The starting design was a 73-residue minibinder that laid two helices across a mostly helical surface of its target, a Myb/SANT-like domain-containing protein from Coptis chinensis, possibly represented here by a single domain. All structures and effects on binding described here were predicted by computation, and none was measured.

Target sequence: MANDCESSVKTEDKKGKMRWTTAMDNVFLGTLVEATRDGKRCGMTKWQDFVWKSMRPALSEIAEEEVQQSHIDNRLRQMRLEYRNFLELKGRSVVAYIPAKQKLEASNDYWRENMKNEKESKKFKTFRDRGIKWDFERLTIVMG

Starting design: SSSDYLEFLRILYRAFRRAYRELLRSYNRKGGRGSDAEKREIEQLARVMQRLLARAARRFGISEEEFLRLLRA

The predicted pose of the binder on its target:
Amino acid sequence: MANDCESSVKTEDKKGKMRWTTAMDNVFLGTLVEATRDGKRCGMTKWQDFVWKSMRPALSEIAEEEVQQSHIDNRLRQMRLEYRNFLELKGRSVVAYIPAKQKLEASNDYWRENMKNEKESKKFKTFRDRGIKWDFERLTIVMG
Amino acid sequence: SSSDYLEFLRILYRAFRRAYRELLRSYNRKGGRGSDAEKREIEQLARVMQRLLARAARRFGISEEEFLRLLRA
């Protein structure tokens, strides 16, 4: 009989989880950018209801499975957290921003010292090796 | 209203076109070494965009060509 422990753990880890492709991310973020530019934003973190109602079916067709509002809310939260953490690190005087790569650079000594603090490390560790996950200029329009 | 719906479709259309072009640009930048998954994503965006256009044009009772002119205006 097959071992079921892995299945149970993976199911709980993925419960309510949507697999987001690059296409889905680009359409999602791009729609919010265009909606913002067209004056359909009704608050710092709010867009008009028809933006969401129309985007969900479009995203569902790309995904070939139902995209629920909870999936969108979760992805938006992930994007917002990434943007806020990137901005916080980018704003430090010893950190350089490389526009062509949308990546942050700092000395190895800075990264080692940063990693000693658990809160700092959790927020910033991944930026040592990669640029911001989604387009920084679009995130600035949507999250700024 | 019909005006609000048309403005939303312009928003969505612009977002789809940009997403499509960016994926295609990324795929081509790899010198034809893009993955099959990337190719399928590009093809899926094209299919979804075409279905959305066809559906919307039917709701307005006009051809897809005429509808595209409205979206671009």
């Amino acid at each position: 009989m097959a071992n079921d422990c892995e299945s149970s753990v993976k199911t709980e880890d993925k419960k309510g989880k949507m697999r987001w492709t690059t296409a889905m991310d680009n359409v999602f973020l791009g729609t919010l950018v265009e909606a913002t530019r067209d004056g359909k934003r009704c608050g710092m973190t709010k867009w008009q209801d028809f933006v969401w109602k129309s985007m969900r079916p479009a995203l569902s067709e790309i995904a070939e499975e139902e995209v629920q509002q909870s999936h969108i809310d979760n992805r938006l939260r992930q994007m917002r957290l990434e943007y806020r953490n990137f901005l916080e690190l980018k704003g430090r005087s010893v950190v350089a921003y490389i526009p062509a790569k949308q990546k942050l650079e700092a000395s190895n000594d800075y990264w080692r010292e940063n990693m000693k603090n658990e809160k700092e490390s959790k927020k910033f560790k991944t930026f040592r090796d990669r640029g911001i996950k989604w387009d920084f200029e679009r995130l600035t329009i949507v999250m700024g | 209203s019909s005006s609000d719906y048309l403005e939303f479709l312009r928003i969505l259309y612009r977002a789809f076109r940009r997403a499509y072009r960016e994926l295609l640009r990324s795929y081509n930048r790899k010198g034809g070494r893009g993955s099959d998954a990337e190719k399928r994503e590009i093809e899926q965006l094209a299919r979804v965009m075409q279905r959305l256009l066809a559906r919307a044009a039917r709701r307005f009772g006009i051809s897809e060509e005429e509808f595209l002119r409205l979206l671009r205006a």

The binder's first helix ran along the target's surface from T22 to D38 and also reached F50, A58, I62 and R138. Its second helix met the target around A23 and from E61 to E64. Nonpolar contacts filled the middle, with salt bridges around them. Each candidate carried one swap in the best design so far, called the template.

## Candidate 1: R14F

The binder's R14, in the first helix, lay against the target's E34 and formed a salt bridge with D38. With phenylalanine there, the candidate was predicted to bind worse. F14 made no steady contact with the target, and the binder's E41 lost touch with the target's T21. An uncharged ring was probably a poor partner for this acidic patch.

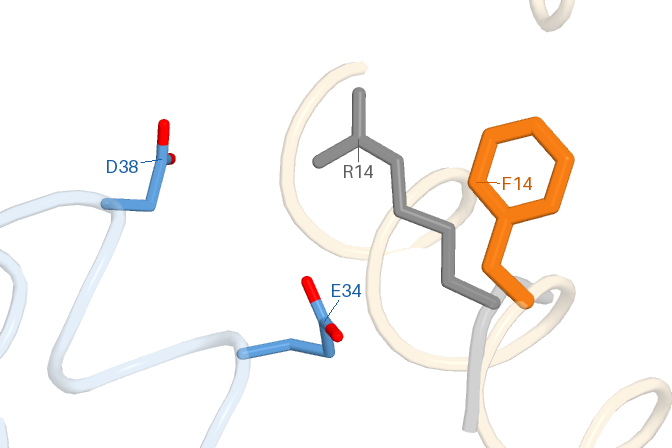
R14F near the target's E34 and D38, with the old side chain gray, the new one orange and target residues blue. These views use one predicted model apiece and draw its polar contacts as dashes; the text follows the consensus of the predictions, so the two can differ.

## Candidate 2: Q44N

In the binder's second helix, Q44 touched the target's I62 and hydrogen-bonded to E64 and the backbone of E61. Shortening it to asparagine left predicted binding about the same. N44 bonded to the backbone of I62 instead, while the binder's E41 and L52 gained contacts with the target's T21 and A58, perhaps in compensation.

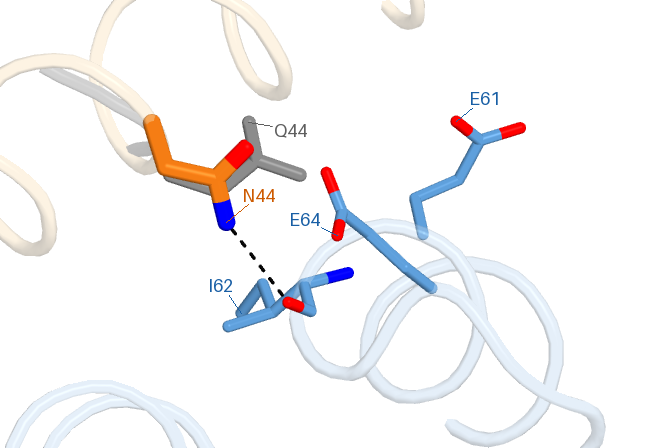
Q44N with the target's E61, I62 and E64.

## Candidate 3: R51V

R51, farther along the second helix, formed a salt bridge with the target's E61. The calculation neither favored nor disfavored valine. V51 only grazed E61, and several contacts changed elsewhere. The bridge may have been dispensable because the binder's R55 also paired with E61.

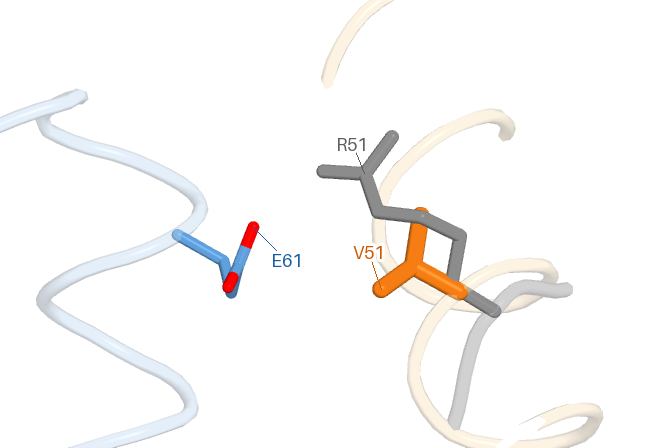
R51V beside the target's E61.

## Candidate 4: E22D

The binder's E22, in the first helix, formed a salt bridge with the target's R138. Aspartate, with the same charge on a shorter side chain, was predicted to improve binding, and this candidate became the template. D22 kept the same bridge, so the contacts did not explain the gain. One possibility is that a less flexible side chain gives up less freedom on pairing.

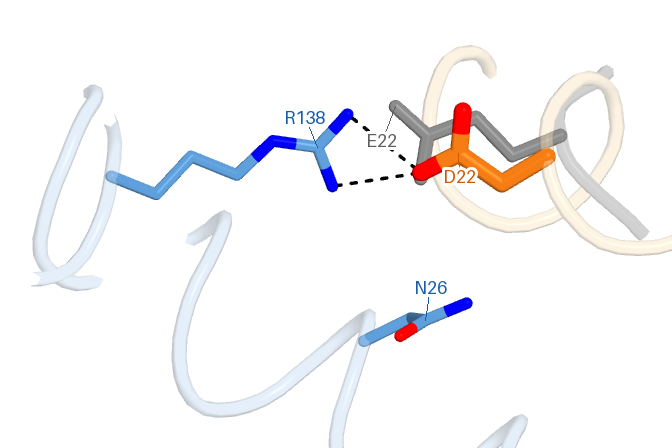
E22D with the target's N26 and R138.

## Candidate 5: V48T

V48, in the second helix, rested against the target's E61 and I62. Threonine has nearly the same shape, with a hydroxyl replacing a methyl group. The swap was computed to be unfavorable. T48 touched only I62, and the binder's Q44 lost its hydrogen bond to the target's E64. A polar group probably suited this contact less well than a wholly nonpolar side chain.

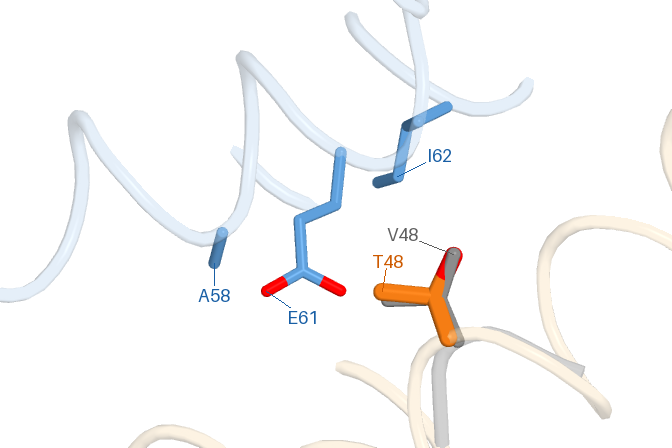
V48T with the target's A58, E61 and I62.

## Candidate 6: D4E

Near the start of the binder's first helix, D4 just brushed the target's F50. Lengthening it to glutamate made no appreciable difference to the prediction. E4 found no lasting partner, as might be expected at the fringe of the interface.

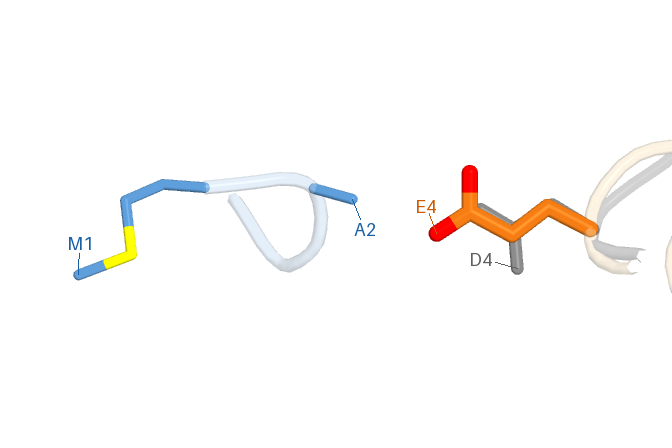
D4E shown with the target's M1 and A2.

## Candidate 7: E41D

The binder's E41, in the second helix, touched the target's T21 and A23 and hydrogen-bonded to the backbone of T22 and A23. The aspartate version came out level in the prediction. D41 kept only the interactions with A23, and the binder's I11 lost contact with the target's T31. A shorter carboxylate apparently still served to engage this stretch of backbone.

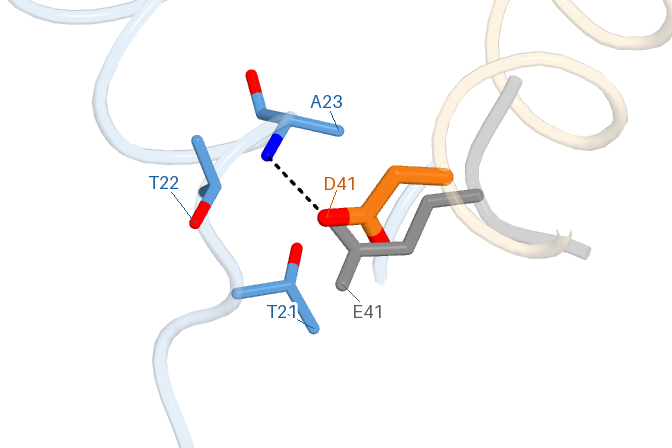
E41D with the target's T21, T22 and A23.

## Candidate 8: E41Y

The same glutamate, which held the target's backbone at T22 and A23, was next replaced by tyrosine. This candidate came out far behind in the prediction. Y41 lay against the target's N26 and R138, and the whole binder shifted, rearranging contacts along the first helix and breaking the salt bridge from its E7 to the target's K40. Unlike aspartate, the bulky ring probably could not preserve the backbone hydrogen bonding that helped position the binder.

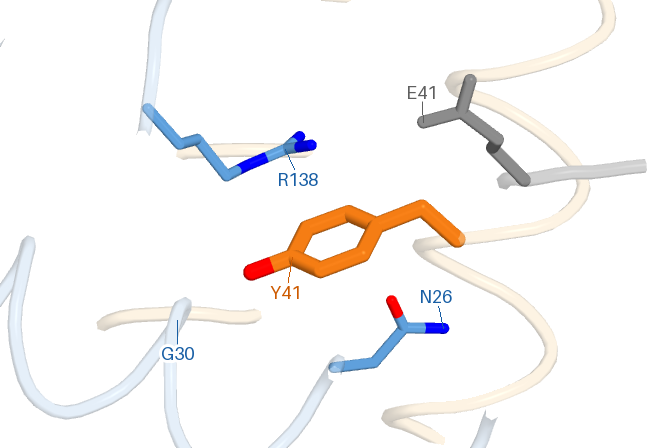
E41Y with the target's N26, G30 and R138, the old binder overlaid on the new pose.

## Candidate 9: V48R

The binder's V48, in contact with the target's E61 and I62, was exchanged for arginine. The calculation strongly disfavored it. R48 still touched both residues and added a salt bridge to E64 and a hydrogen bond to the backbone of E61. However, the binder's Q44 lost its own bond to that backbone, and its A19 and E41 parted from the target's V27 and T21. Together with the threonine result, this suggested a site suited to a compact nonpolar residue.

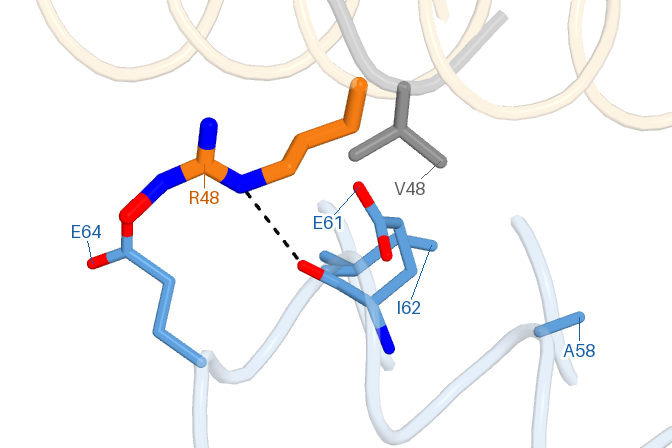
V48R with the target's A58, E61, I62 and E64.

## Candidate 10: I11W

I11, in the first helix, nestled among the target's T31, E34, A35 and D38. Tryptophan was predicted to impair binding. W11 left T31, reached K40 and F50, and hydrogen-bonded to D38. Meanwhile the binder's R14 and R18 lost their salt bridges to the target's D38 and E34, and its F16 lost contact with A58. The large ring seemed to win contacts at its neighbors' expense.

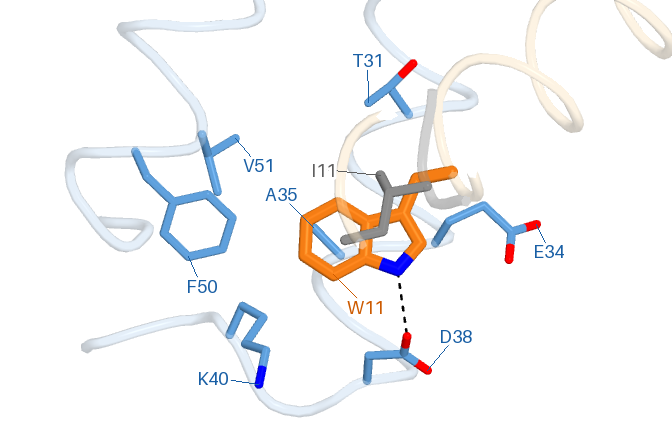
I11W with the target's T31, E34, A35, D38, K40 and F50.

## Candidate 11: F8W

The binder's F8, one helical turn earlier, lay on the target's F50, V51 and S54. Enlarging it to tryptophan was computed to be roughly neutral. W8 kept F50 and V51 and traded S54 for K40, which the binder's E7 now also leaned against. Extra aromatic surface apparently offered no net benefit.

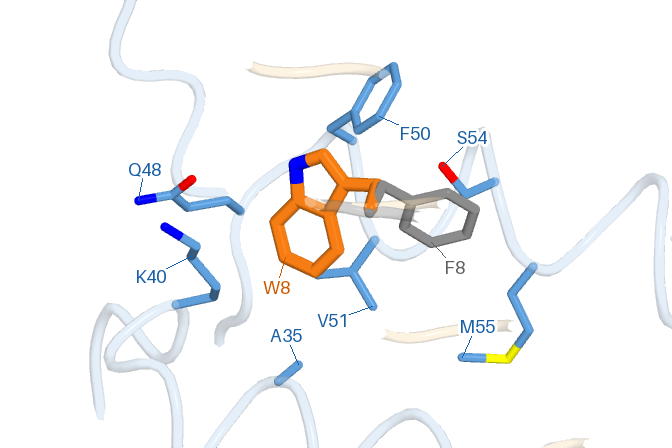
F8W with target residues including K40, F50, V51 and S54.

## Candidate 12: Q44L

In the template, Q44 touched the target's I62 and hydrogen-bonded to E64 and the backbone of E61 and I62. With leucine, predicted binding was essentially unchanged. L44 retained only the contact with I62. The hydrogen bonds may have contributed little, since water can offer an exposed amide similar partners.

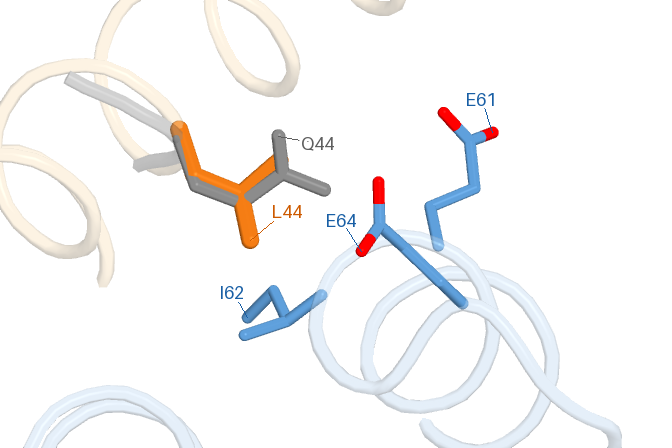
Q44L with the target's E61, I62 and E64.

## Candidate 13: R18Q

R18, in the first helix, formed a salt bridge with the target's E34, but also touched R138 and sat near the positive charges of both R37 and R138. Neutral glutamine came out even in the prediction. Q18 made only glancing contact with R138. Losing an attraction and relieving repulsion may have roughly canceled.

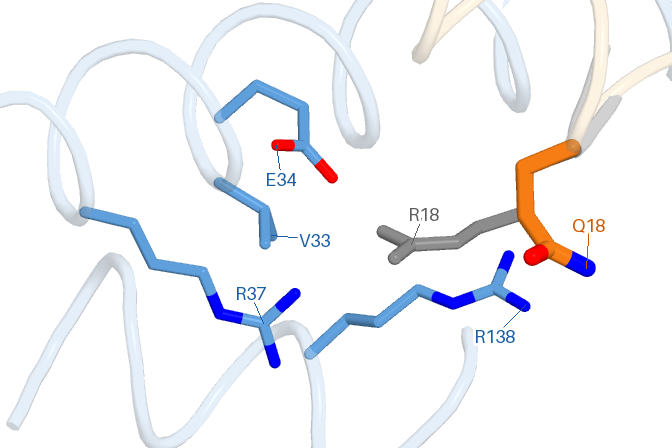
R18Q with the target's V33, E34, R37 and R138.

## Candidate 14: R51K

The binder's R51, paired with the target's E61, was changed to lysine. The candidate was predicted to bind about as well as the template. K51 kept the salt bridge and lay against E61, while the binder's L52 reached the target's A58. As with valine, the side chain at this position seemed to matter little.

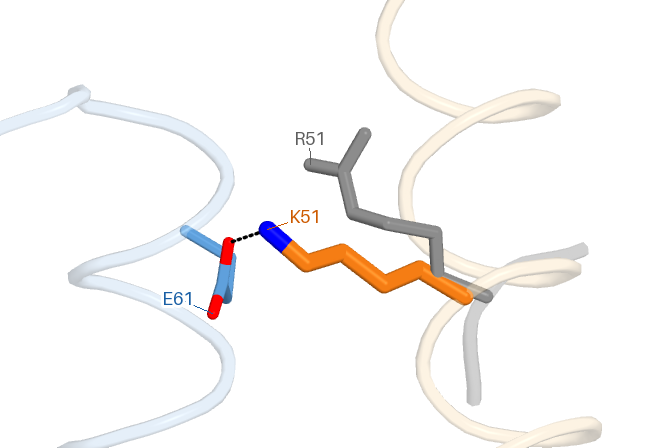
R51K beside the target's E61.

## Candidate 15: F8G

Replacing the binder's F8 with glycine removed the ring that covered the target's F50, V51 and S54. This candidate was predicted to bind better and became the template, carrying D22 with it. G8 itself scarcely met F50 and S54, but the binder's D4 and E7 now rested on F50, and its L12 on S54. Although glycine usually destabilizes helices, removing the bulk may have let this one settle closer to the target.

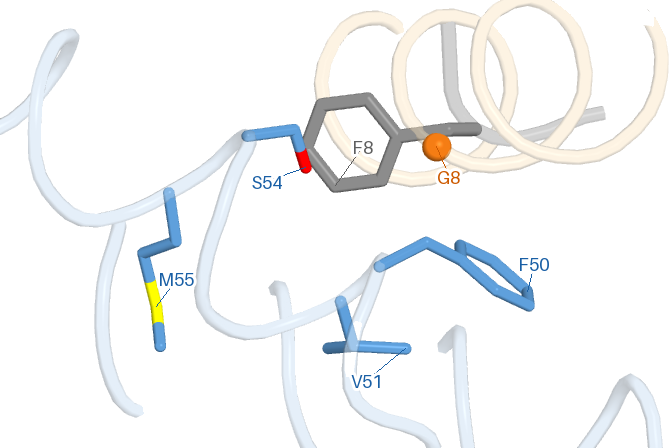
F8G with the target's F50, V51, S54 and M55.

## Candidate 16: Q44L

Leucine was tried at position 44 of the new template, where glutamine still touched the target's I62 and hydrogen-bonded to E61, I62 and E64. Again the calculation showed no clear preference. L44 contacted only I62, and the binder's E41 and L45 came to rest on the target's A23. The repeat supported the inference that those hydrogen bonds were optional.

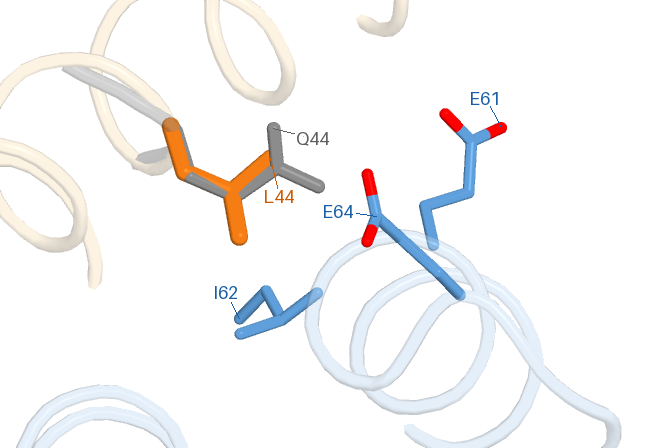
Q44L in the G8 template, with the target's E61, I62 and E64.

## Candidate 17: G8S

The binder's G8, in only faint contact with the target's F50 and S54, was changed to serine. Predicted binding stayed about the same. S8 touched F50 and hydrogen-bonded to S54. The binder's E41 and L45 gained contact with the target's A23, while its I11 lost D38. Small size appeared to matter more than glycine itself.

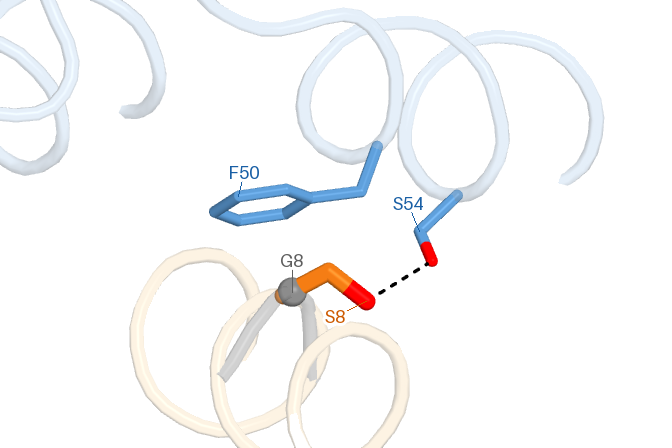
G8S with the target's F50 and S54.

## The resulting design

The best design was candidate 15, which combined E22D and F8G. It was predicted to bind better than the starting design, and its interface was modeled with confidence.

Final design: SSSDYLEGLRILYRAFRRAYRDLLRSYNRKGGRGSDAEKREIEQLARVMQRLLARAARRFGISEEEFLRLLRA

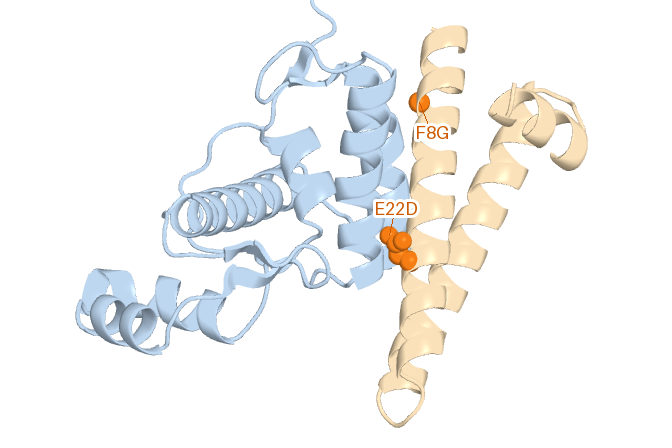
The final complex, with the target pale blue, the binder pale orange and the changed positions, G8 and D22, marked by orange spheres.

The predictions favored a close fit of moderately sized nonpolar side chains: isoleucine over tryptophan at binder position 11, between the target's T31 and D38, and valine over threonine or arginine at 48, against the target's I62. The binder's L12, A15, F16, A19, L23 and L45 completed this surface but were never varied. At position 8, facing the target's F50 and S54, glycine or serine was preferred to an aromatic ring.

Among the binder's polar positions, the calculation favored arginine at 14 for the target's E34 and D38, aspartate at 22 for R138, and either acidic residue at 41 for the backbone around A23. Positions 4, 18, 44 and 51 tolerated the swaps tried. The changes to avoid, according to the predictions, were large rings at 11, 14 and 41 and polar or charged side chains at 48, even where they added contacts of their own.